# Reading the interface of a minibinder against ribonuclease VapC

A surface rich in charged side chains is a difficult place to bind, because every polar group that gives up water needs a suitable partner in return. This site on ribonuclease VapC, from the PVC group, mixes acidic and basic helical faces with loops and a little nonpolar surface. A 65-residue minibinder must accommodate them all at once.

Target sequence: MIYLDSSYLAKLYIREPGSEEVERWLDARPEQVVCCLHGRLEVFAAFKRQQRAQRLTESHVRAAARRLETEEKAAVFRWLPIDALLMSSACAWMQKLPPSVFLRAADALHLACAADAGLKEIYSHDRHLLAAAAHFGLRGIDIISPKSK

Starting binder: SQEEKDRLTRRASILSRRFFEGEIPLEEAVKALAEAPPSAMRMAARAYRGDPRLPVLEEAYRRVR

Backbone model:
Amino acid sequence: MIYLDSSYLAKLYIREPGSEEVERWLDARPEQVVCCLHGRLEVFAAFKRQQRAQRLTESHVRAAARRLETEEKAAVFRWLPIDALLMSSACAWMQKLPPSVFLRAADALHLACAADAGLKEIYSHDRHLLAAAAHFGLRGIDIISPKSK
Amino acid sequence: SQEEKDRLTRRASILSRRFFEGEIPLEEAVKALAEAPPSAMRMAARAYRGDPRLPVLEEAYRRVR
């Protein structure tokens, strides 16, 4: 399994800076893509932001959403569930996190979910998530070049 | 393998989107769809239902599949 957070997953469904790099890199990878279920809402929020910024039309957002729905039903990638065990795990990780490390609740769910799934790596474009990953026993990786922003 | 089939399906999904967005030619999208399991073409047809280029893509796919 390969864990992509919502910042990476959204780049597969809409064109953003770094989309081409993620697409090319993922083409070489045979592993099943996974993401925690709350990432679904974060991807839809990313679609809405692009529409609000007038970088996507309503028609493009509808097509992206249809693609995501079709592919999730066909298990092209997999949503990992949110349950009480994950929530307890995420809270325990957050309690251990040094107060100097900034981490939002949604990002802590991604890290806890990847750790609970037994993964060693998490792929993200979020600076705070990447910096916190080691505290969850994970290697945070961003393959997008800083200059392609 | 199932992993390879999943990879090819994912690739075909991305290239189909790029075709419908005018970024790549028909031939590139058709090749990716033909290399993937048949479900990839069904998923593209479902996602882009109503797009005037979908019948063109479907016809080209039938010719190489």

The binder's first helix runs past the target's Glu23, Asp27 and the loop that follows, while its third helix meets the target helix bearing Arg67 and Thr70. All structures and outcomes here are computed, so they describe predicted binding and not measurements. Each mutant is made from, and compared with, the best design so far.

## 1. R18F

R18F is predicted to bind more weakly than the starting design. The binder's Arg18, on the first helix, lies near the target's Arg15, so removing its charge might seem helpful. With phenylalanine, however, no reliable bound arrangement emerges. The target's Glu20 and Glu23 are also nearby, and arginine may suit them better than an aromatic ring does.

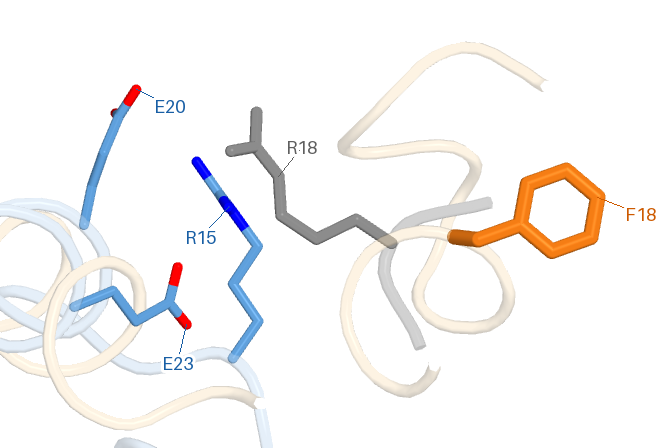
R18F laid onto the earlier pose near target Arg15, Glu20 and Glu23, with the old side chain gray, the new one orange and target residues blue. The close-ups each come from a single predicted structure, whose polar contacts are dashed; the text counts only contacts that most of the models share.

## 2. R18L and A47G

Together, R18L and A47G score below the starting design, and their placement on the target is uncertain. Leucine removes the charge at binder position 18. Glycine removes the methyl group that Ala47 rests against target Arg67, and may loosen the third helix. Either edit could be responsible.

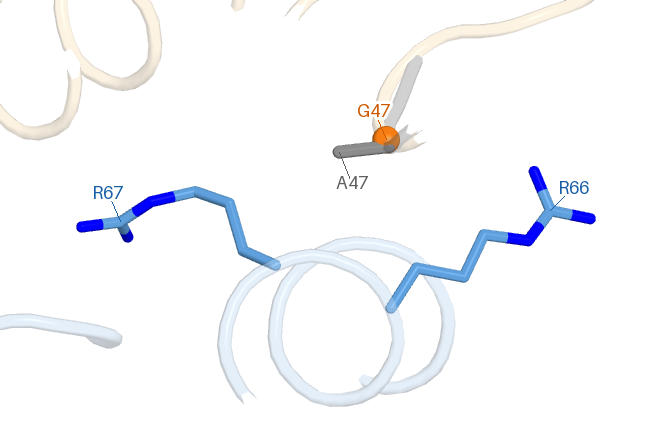
A47G laid onto the earlier pose beside target Arg66 and Arg67.

## 3. R7G

R7G underperforms in silico. The binder's Arg7, on the first helix, forms a salt bridge with target Asp27, hydrogen-bonds to that residue's backbone and lies against Arg29 and Pro30. Glycine has no side chain to do any of this, which plausibly explains why the complex cannot be modelled with confidence.

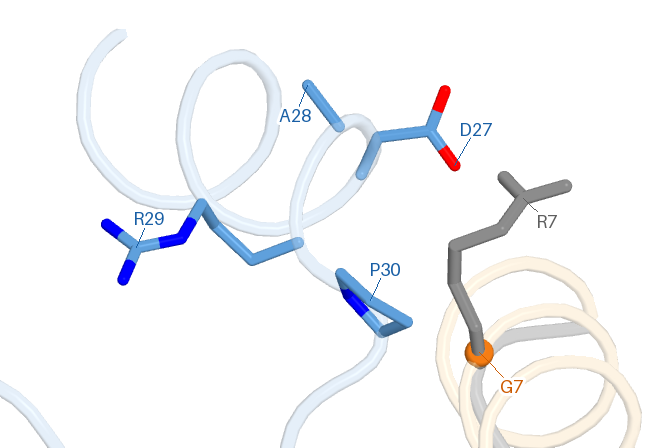
R7G laid onto the earlier pose near target Asp27, Ala28, Arg29 and Pro30.

## 4. Y48I

Y48I ranks worse and yields no dependable pose. On the binder's third helix, Tyr48 covers target Ala63 and Arg67. A flat ring can lie along an arginine side chain, whereas the shorter, branched isoleucine probably cannot span the same surface.

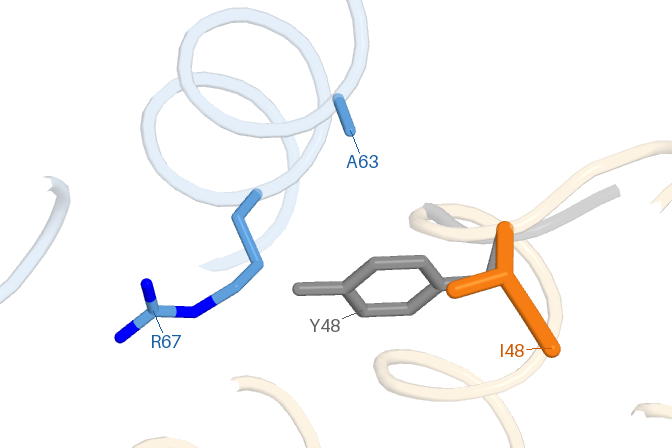
Y48I laid onto the earlier pose beside target Ala63 and Arg67.

## 5. R7M

With R7M, predicted binding weakens and the docking is unresolved. Methionine keeps much of arginine's length and flexibility, but offers neither a charge nor a hydrogen-bond donor to target Asp27. Taken with the glycine mutant, this suggests that the polar tip of binder Arg7 matters.

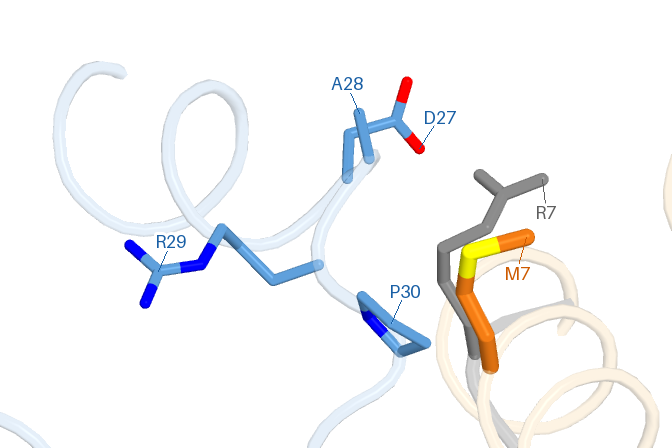
R7M near target Asp27, Ala28, Arg29 and Pro30.

## 6. M41F

M41F scores above the starting design and becomes the best design so far. Neither side chain at this third-helix position keeps a steady contact with the target. Elsewhere, binder Arg18 gains a salt bridge to target Glu23, and binder Arg10 loses touch with Val33. Phenylalanine may adjust the binder's own packing, but the contacts give no direct explanation.

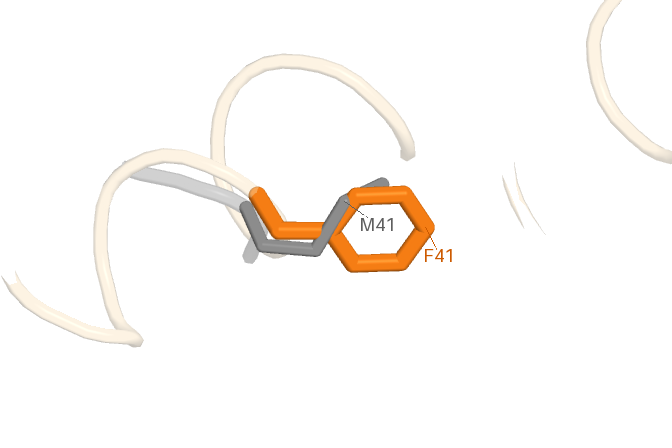
M41F, with no target residue close enough to be drawn.

## 7. M43N

M43N ranks about level with the best design so far and is not kept. The binder's Met43, on the third helix, touches target Thr70 and Val76, while the shorter, polar asparagine reaches only Thr70. Binder Arg7 also slips from Arg29, and Tyr48 from Arg67. These losses make little apparent difference, so methionine seems replaceable here.

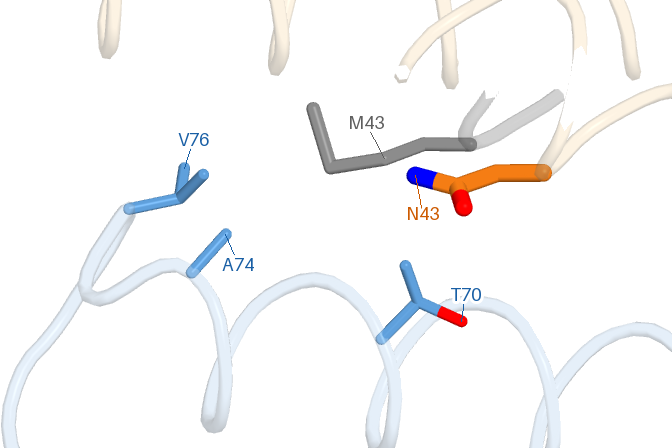
M43N beside target Thr70, Ala74 and Val76.

## 8. R10Y and S13D

The pair R10Y and S13D is predicted to bind far more weakly, with no trustworthy pose. Both edits fall on the first helix. Binder Arg10 hydrogen-bonds to the backbone of target Leu26, Arg29 and Glu31, and touches Leu26 and Val76; tyrosine's lone hydroxyl cannot reproduce that network. Binder Ser13 hydrogen-bonds to target Arg67 and Glu71, and aspartate would bring a negative charge close to the latter. Both are plausible causes, and this mutant cannot separate them.

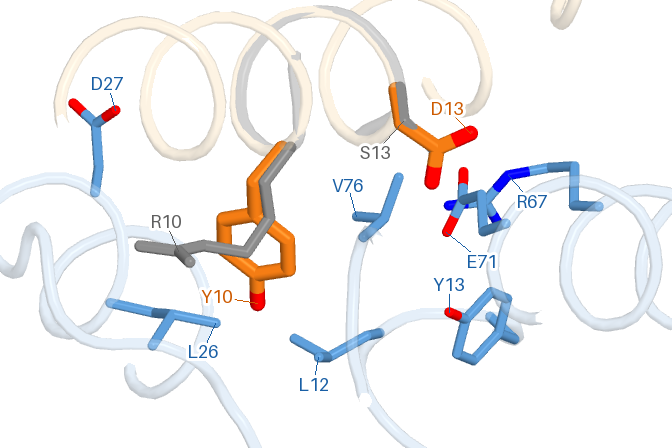
R10Y and S13D laid onto the earlier pose among target Leu12, Tyr13, Leu26, Asp27, Arg67, Glu71 and Val76.

## 9. D6Y

D6Y outperforms the best design so far in silico and is carried forward with M41F. Binder Asp6, early in the first helix, has no lasting partner, but tyrosine reaches target Gln32. The ring probably helps by covering loop surface that aspartate leaves open. The gain comes even though the salt bridge from binder Arg18 to target Glu23 disappears.

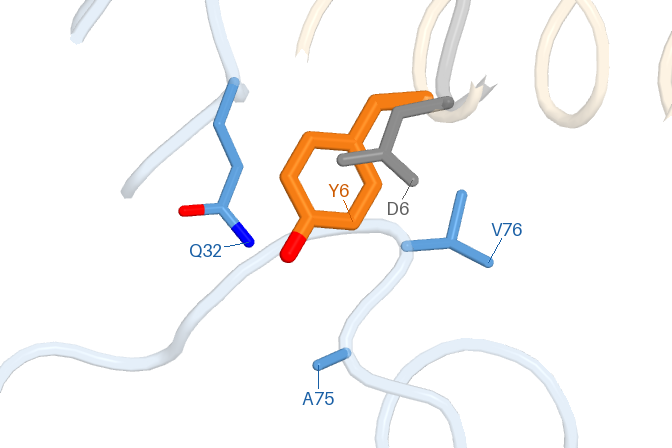
D6Y near target Gln32, Ala75 and Val76.

## 10. R18M

R18M scores below the best design so far. Binder Arg18 now only grazes target Glu20 and Glu23, and methionine makes no consistent contact. Every nonpolar replacement tried here has ranked worse, although leucine came with another edit. A positive charge near these acids may help even without a persistent salt bridge.

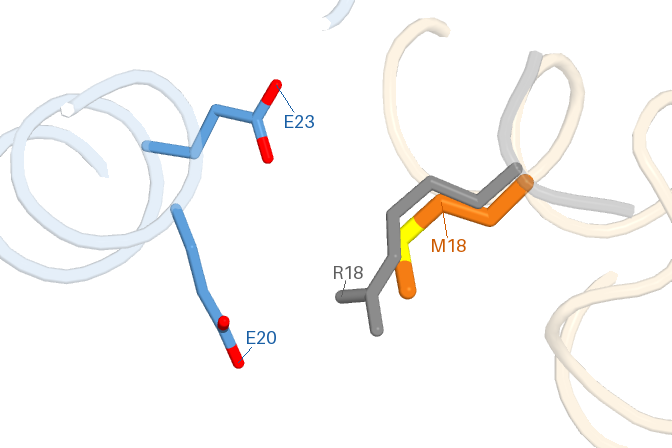
R18M near target Glu20 and Glu23.

## 11. K5F and E21D

Combining K5F with E21D gives tighter predicted binding, and both edits are kept. Binder Lys5 has no steady partner, whereas phenylalanine settles against target Val76, a natural match of nonpolar groups. At the other end of the first helix, Glu21 brushes target Arg15 and His60, and aspartate brushes only His60.

Binder Tyr6 also gains contact with Glu31, while Arg7 loses its Asp27 salt bridge and its contact with Pro30. The new ring is the more obvious explanation, but this mutant alone cannot assign the credit.

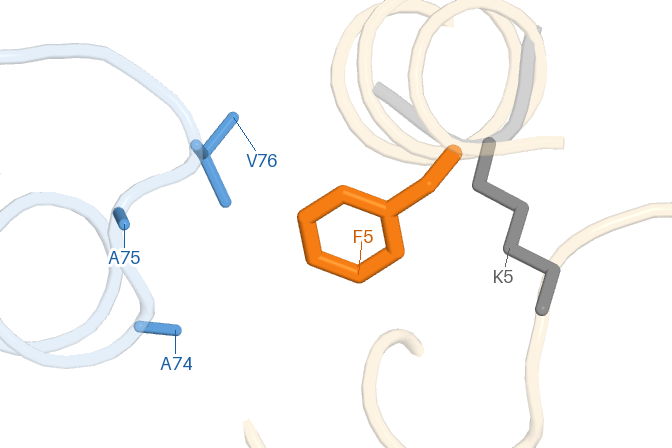
K5F beside target Ala74, Ala75 and Val76.

## 12. T9S

T9S ranks better and joins the best design so far. Both threonine and serine at this first-helix position touch target Val76. Binder Arg7 recovers its salt bridge with Asp27 and Arg46 meets Thr70, while Ala47 loses a backbone hydrogen bond to Arg66. Dropping a methyl group may let the helix settle differently, though the local contact does not explain the gain.

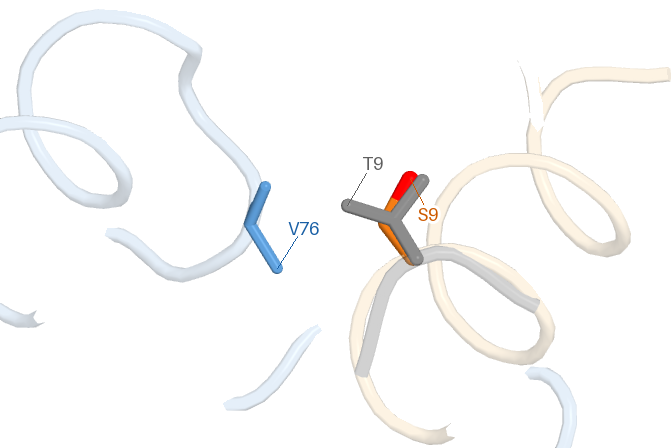
T9S beside target Val76.

## 13. R49K

R49K leaves predicted binding essentially unchanged and is set aside. Binder Arg49, in the loop after the third helix, has a backbone hydrogen bond with target Arg66. With lysine that bond fades, as does the contact between binder Met43 and Ala74. Neither appears decisive.

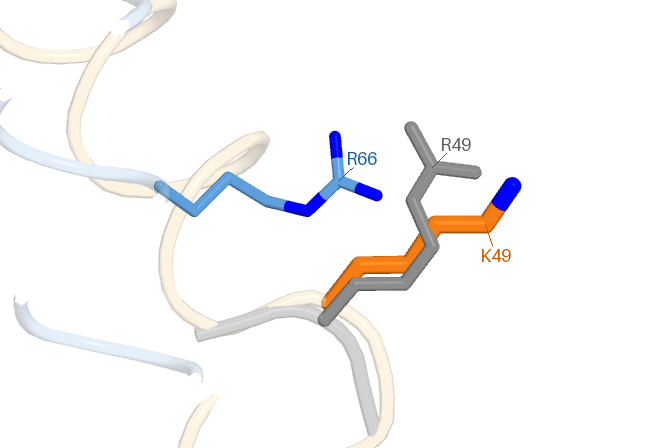
R49K near target Arg66.

## 14. R7D

R7D scores far below the best design so far, and no convincing complex forms in the model. Binder Arg7 pairs with the side chain and backbone of target Asp27 and leans on Arg29. Aspartate is too short to copy this and sets one acid against another. Repulsion may be why it costs more than glycine or methionine does, although those were tried in the starting design.

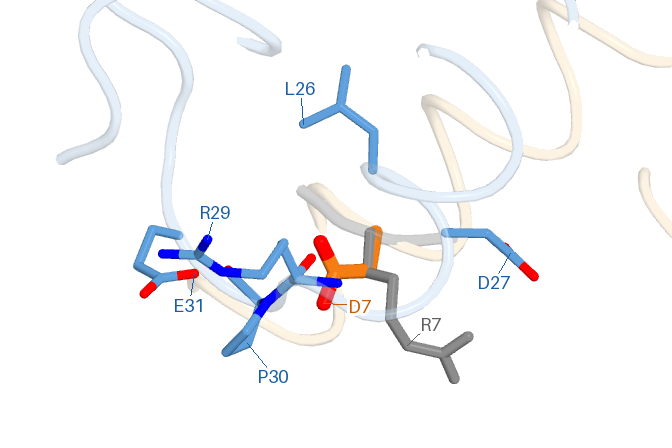
R7D laid onto the earlier pose near target Leu26, Asp27, Arg29, Pro30 and Glu31.

## 15. R46E

R46E is predicted to bind more tightly and is carried forward. On the binder's third helix, arginine and glutamate both rest against target Thr70, so the contacts offer no explanation. That target helix also carries Arg66 and Arg67, and a negative charge may suit the neighborhood better, although no new salt bridge appears.

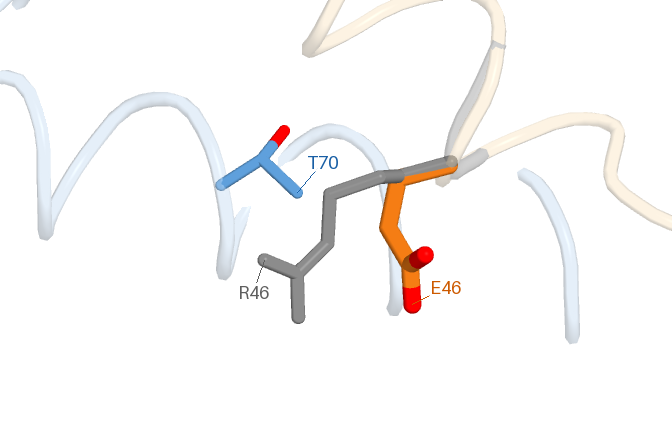
R46E beside target Thr70.

## 16. I14K and E46N

I14K with E46N underperforms in silico. Binder Ile14, on the first helix, lies against target Glu23; lysine keeps that contact and adds a salt bridge to Asp27. Asparagine at position 46 still touches Thr70 but lacks glutamate's charge. Near target Arg15, binder Arg17 now makes a like-charge approach, and the binder's own Glu23 loses its packing. Either edit may be costly, and a new salt bridge does not guarantee a better prediction.

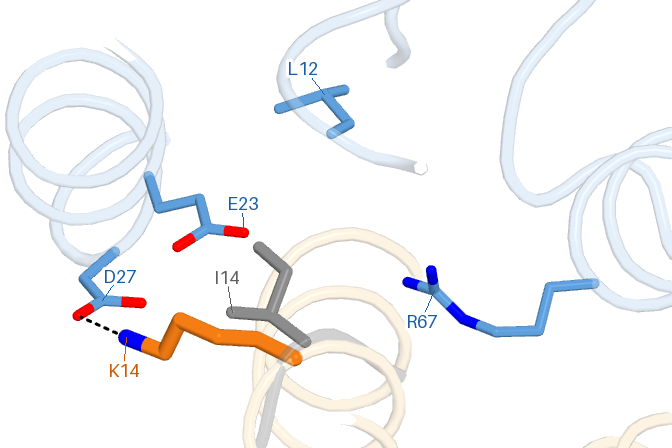
I14K among target Leu12, Glu23, Asp27 and Arg67.

## 17. F5K

F5K ranks far worse than the best design so far. Restoring lysine removes the binder's Phe5 contact with target Val76, and neighboring Tyr6 loses Glu31 and Val76. Binder Arg7 regains a hydrogen bond to the Asp27 backbone and contact with Pro30, without rescuing the result. Since Asp21 stays in place, this reversal isolates the value of Phe5, which may also help position Tyr6.

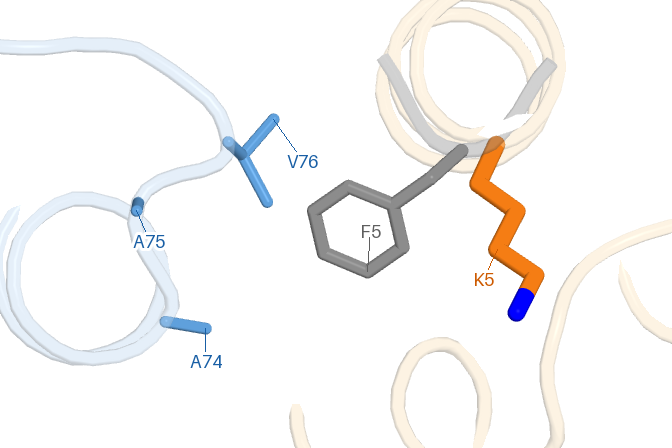
F5K near target Ala74, Ala75 and Val76.

## 18. Y6D

Y6D makes predicted binding much weaker. Binder Tyr6 lies across target Glu31, Gln32 and Val76, while aspartate only skims Gln32, Ala75 and Val76. Binder Phe5 also loses Val76. Arg10 gains contact with Val33 and Val76 but gives up its hydrogen bond to the Leu26 backbone, and Arg7 gains one to the Asp27 backbone. Removing either ring disturbs the other, suggesting that they work as a pair.

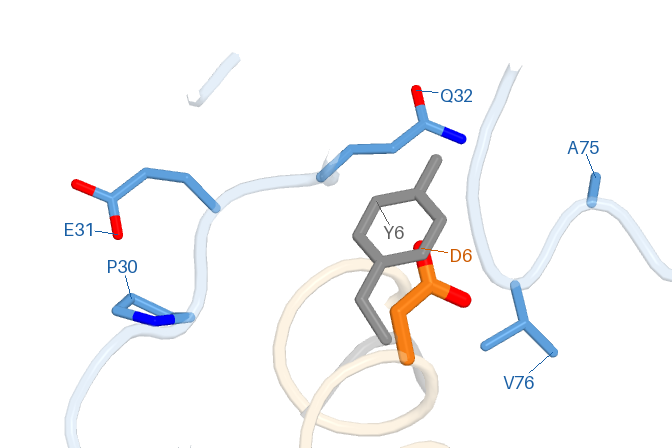
Y6D near target Pro30, Glu31, Gln32, Ala75 and Val76.

## What this target wants from a binder

The best design overall is mutant 15, carrying K5F, D6Y, T9S, E21D, M41F and R46E. It ranks far better than the start, and its interface is predicted with confidence.

Final binder: SQEEFYRLSRRASILSRRFFDGEIPLEEAVKALAEAPPSAFRMAAEAYRGDPRLPVLEEAYRRVR

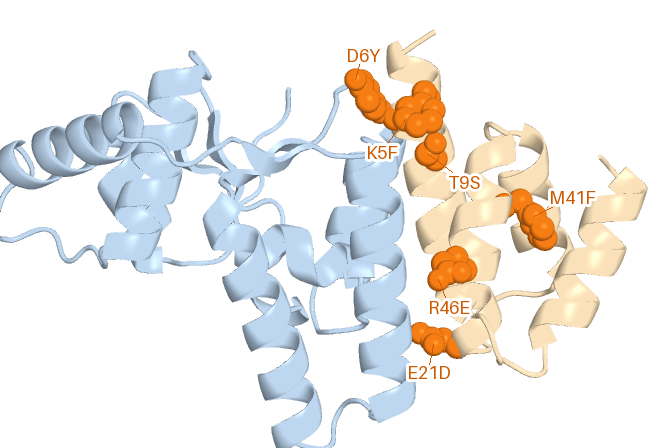
The final complex, with the target pale blue, the binder pale orange and side chains that differ from the start shown as orange spheres.

The predictions favor aromatic side chains at binder positions 5 and 6, covering target Val76 and the loop at Glu31 and Gln32. Further along that helix they favor arginine at 7 and 18, facing target Asp27 and Glu23. Arg7 ends with packing contacts only, so its salt bridge may not be its whole contribution.

The modelled interface also uses binder Arg10 against the target backbone, Ser13 against Arg67 and Glu71, Ile14 against Glu23, and salt bridges from Arg11 to Asp27 and Arg17 to Glu23. None of these is tested by a single edit.

On the third helix, the predictions prefer tyrosine to isoleucine at 48, over target Ala63 and Arg67, and glutamate to arginine at 46. Phe41 and Ser9 help for less clear reasons, while positions 43 and 49 tolerate the replacements tried. The edits to avoid, by these predictions, are those that strip the charge from 7 or 18, replace the ring at 5, 6 or 48, or, especially, put an acid at 7 facing the target's Asp27.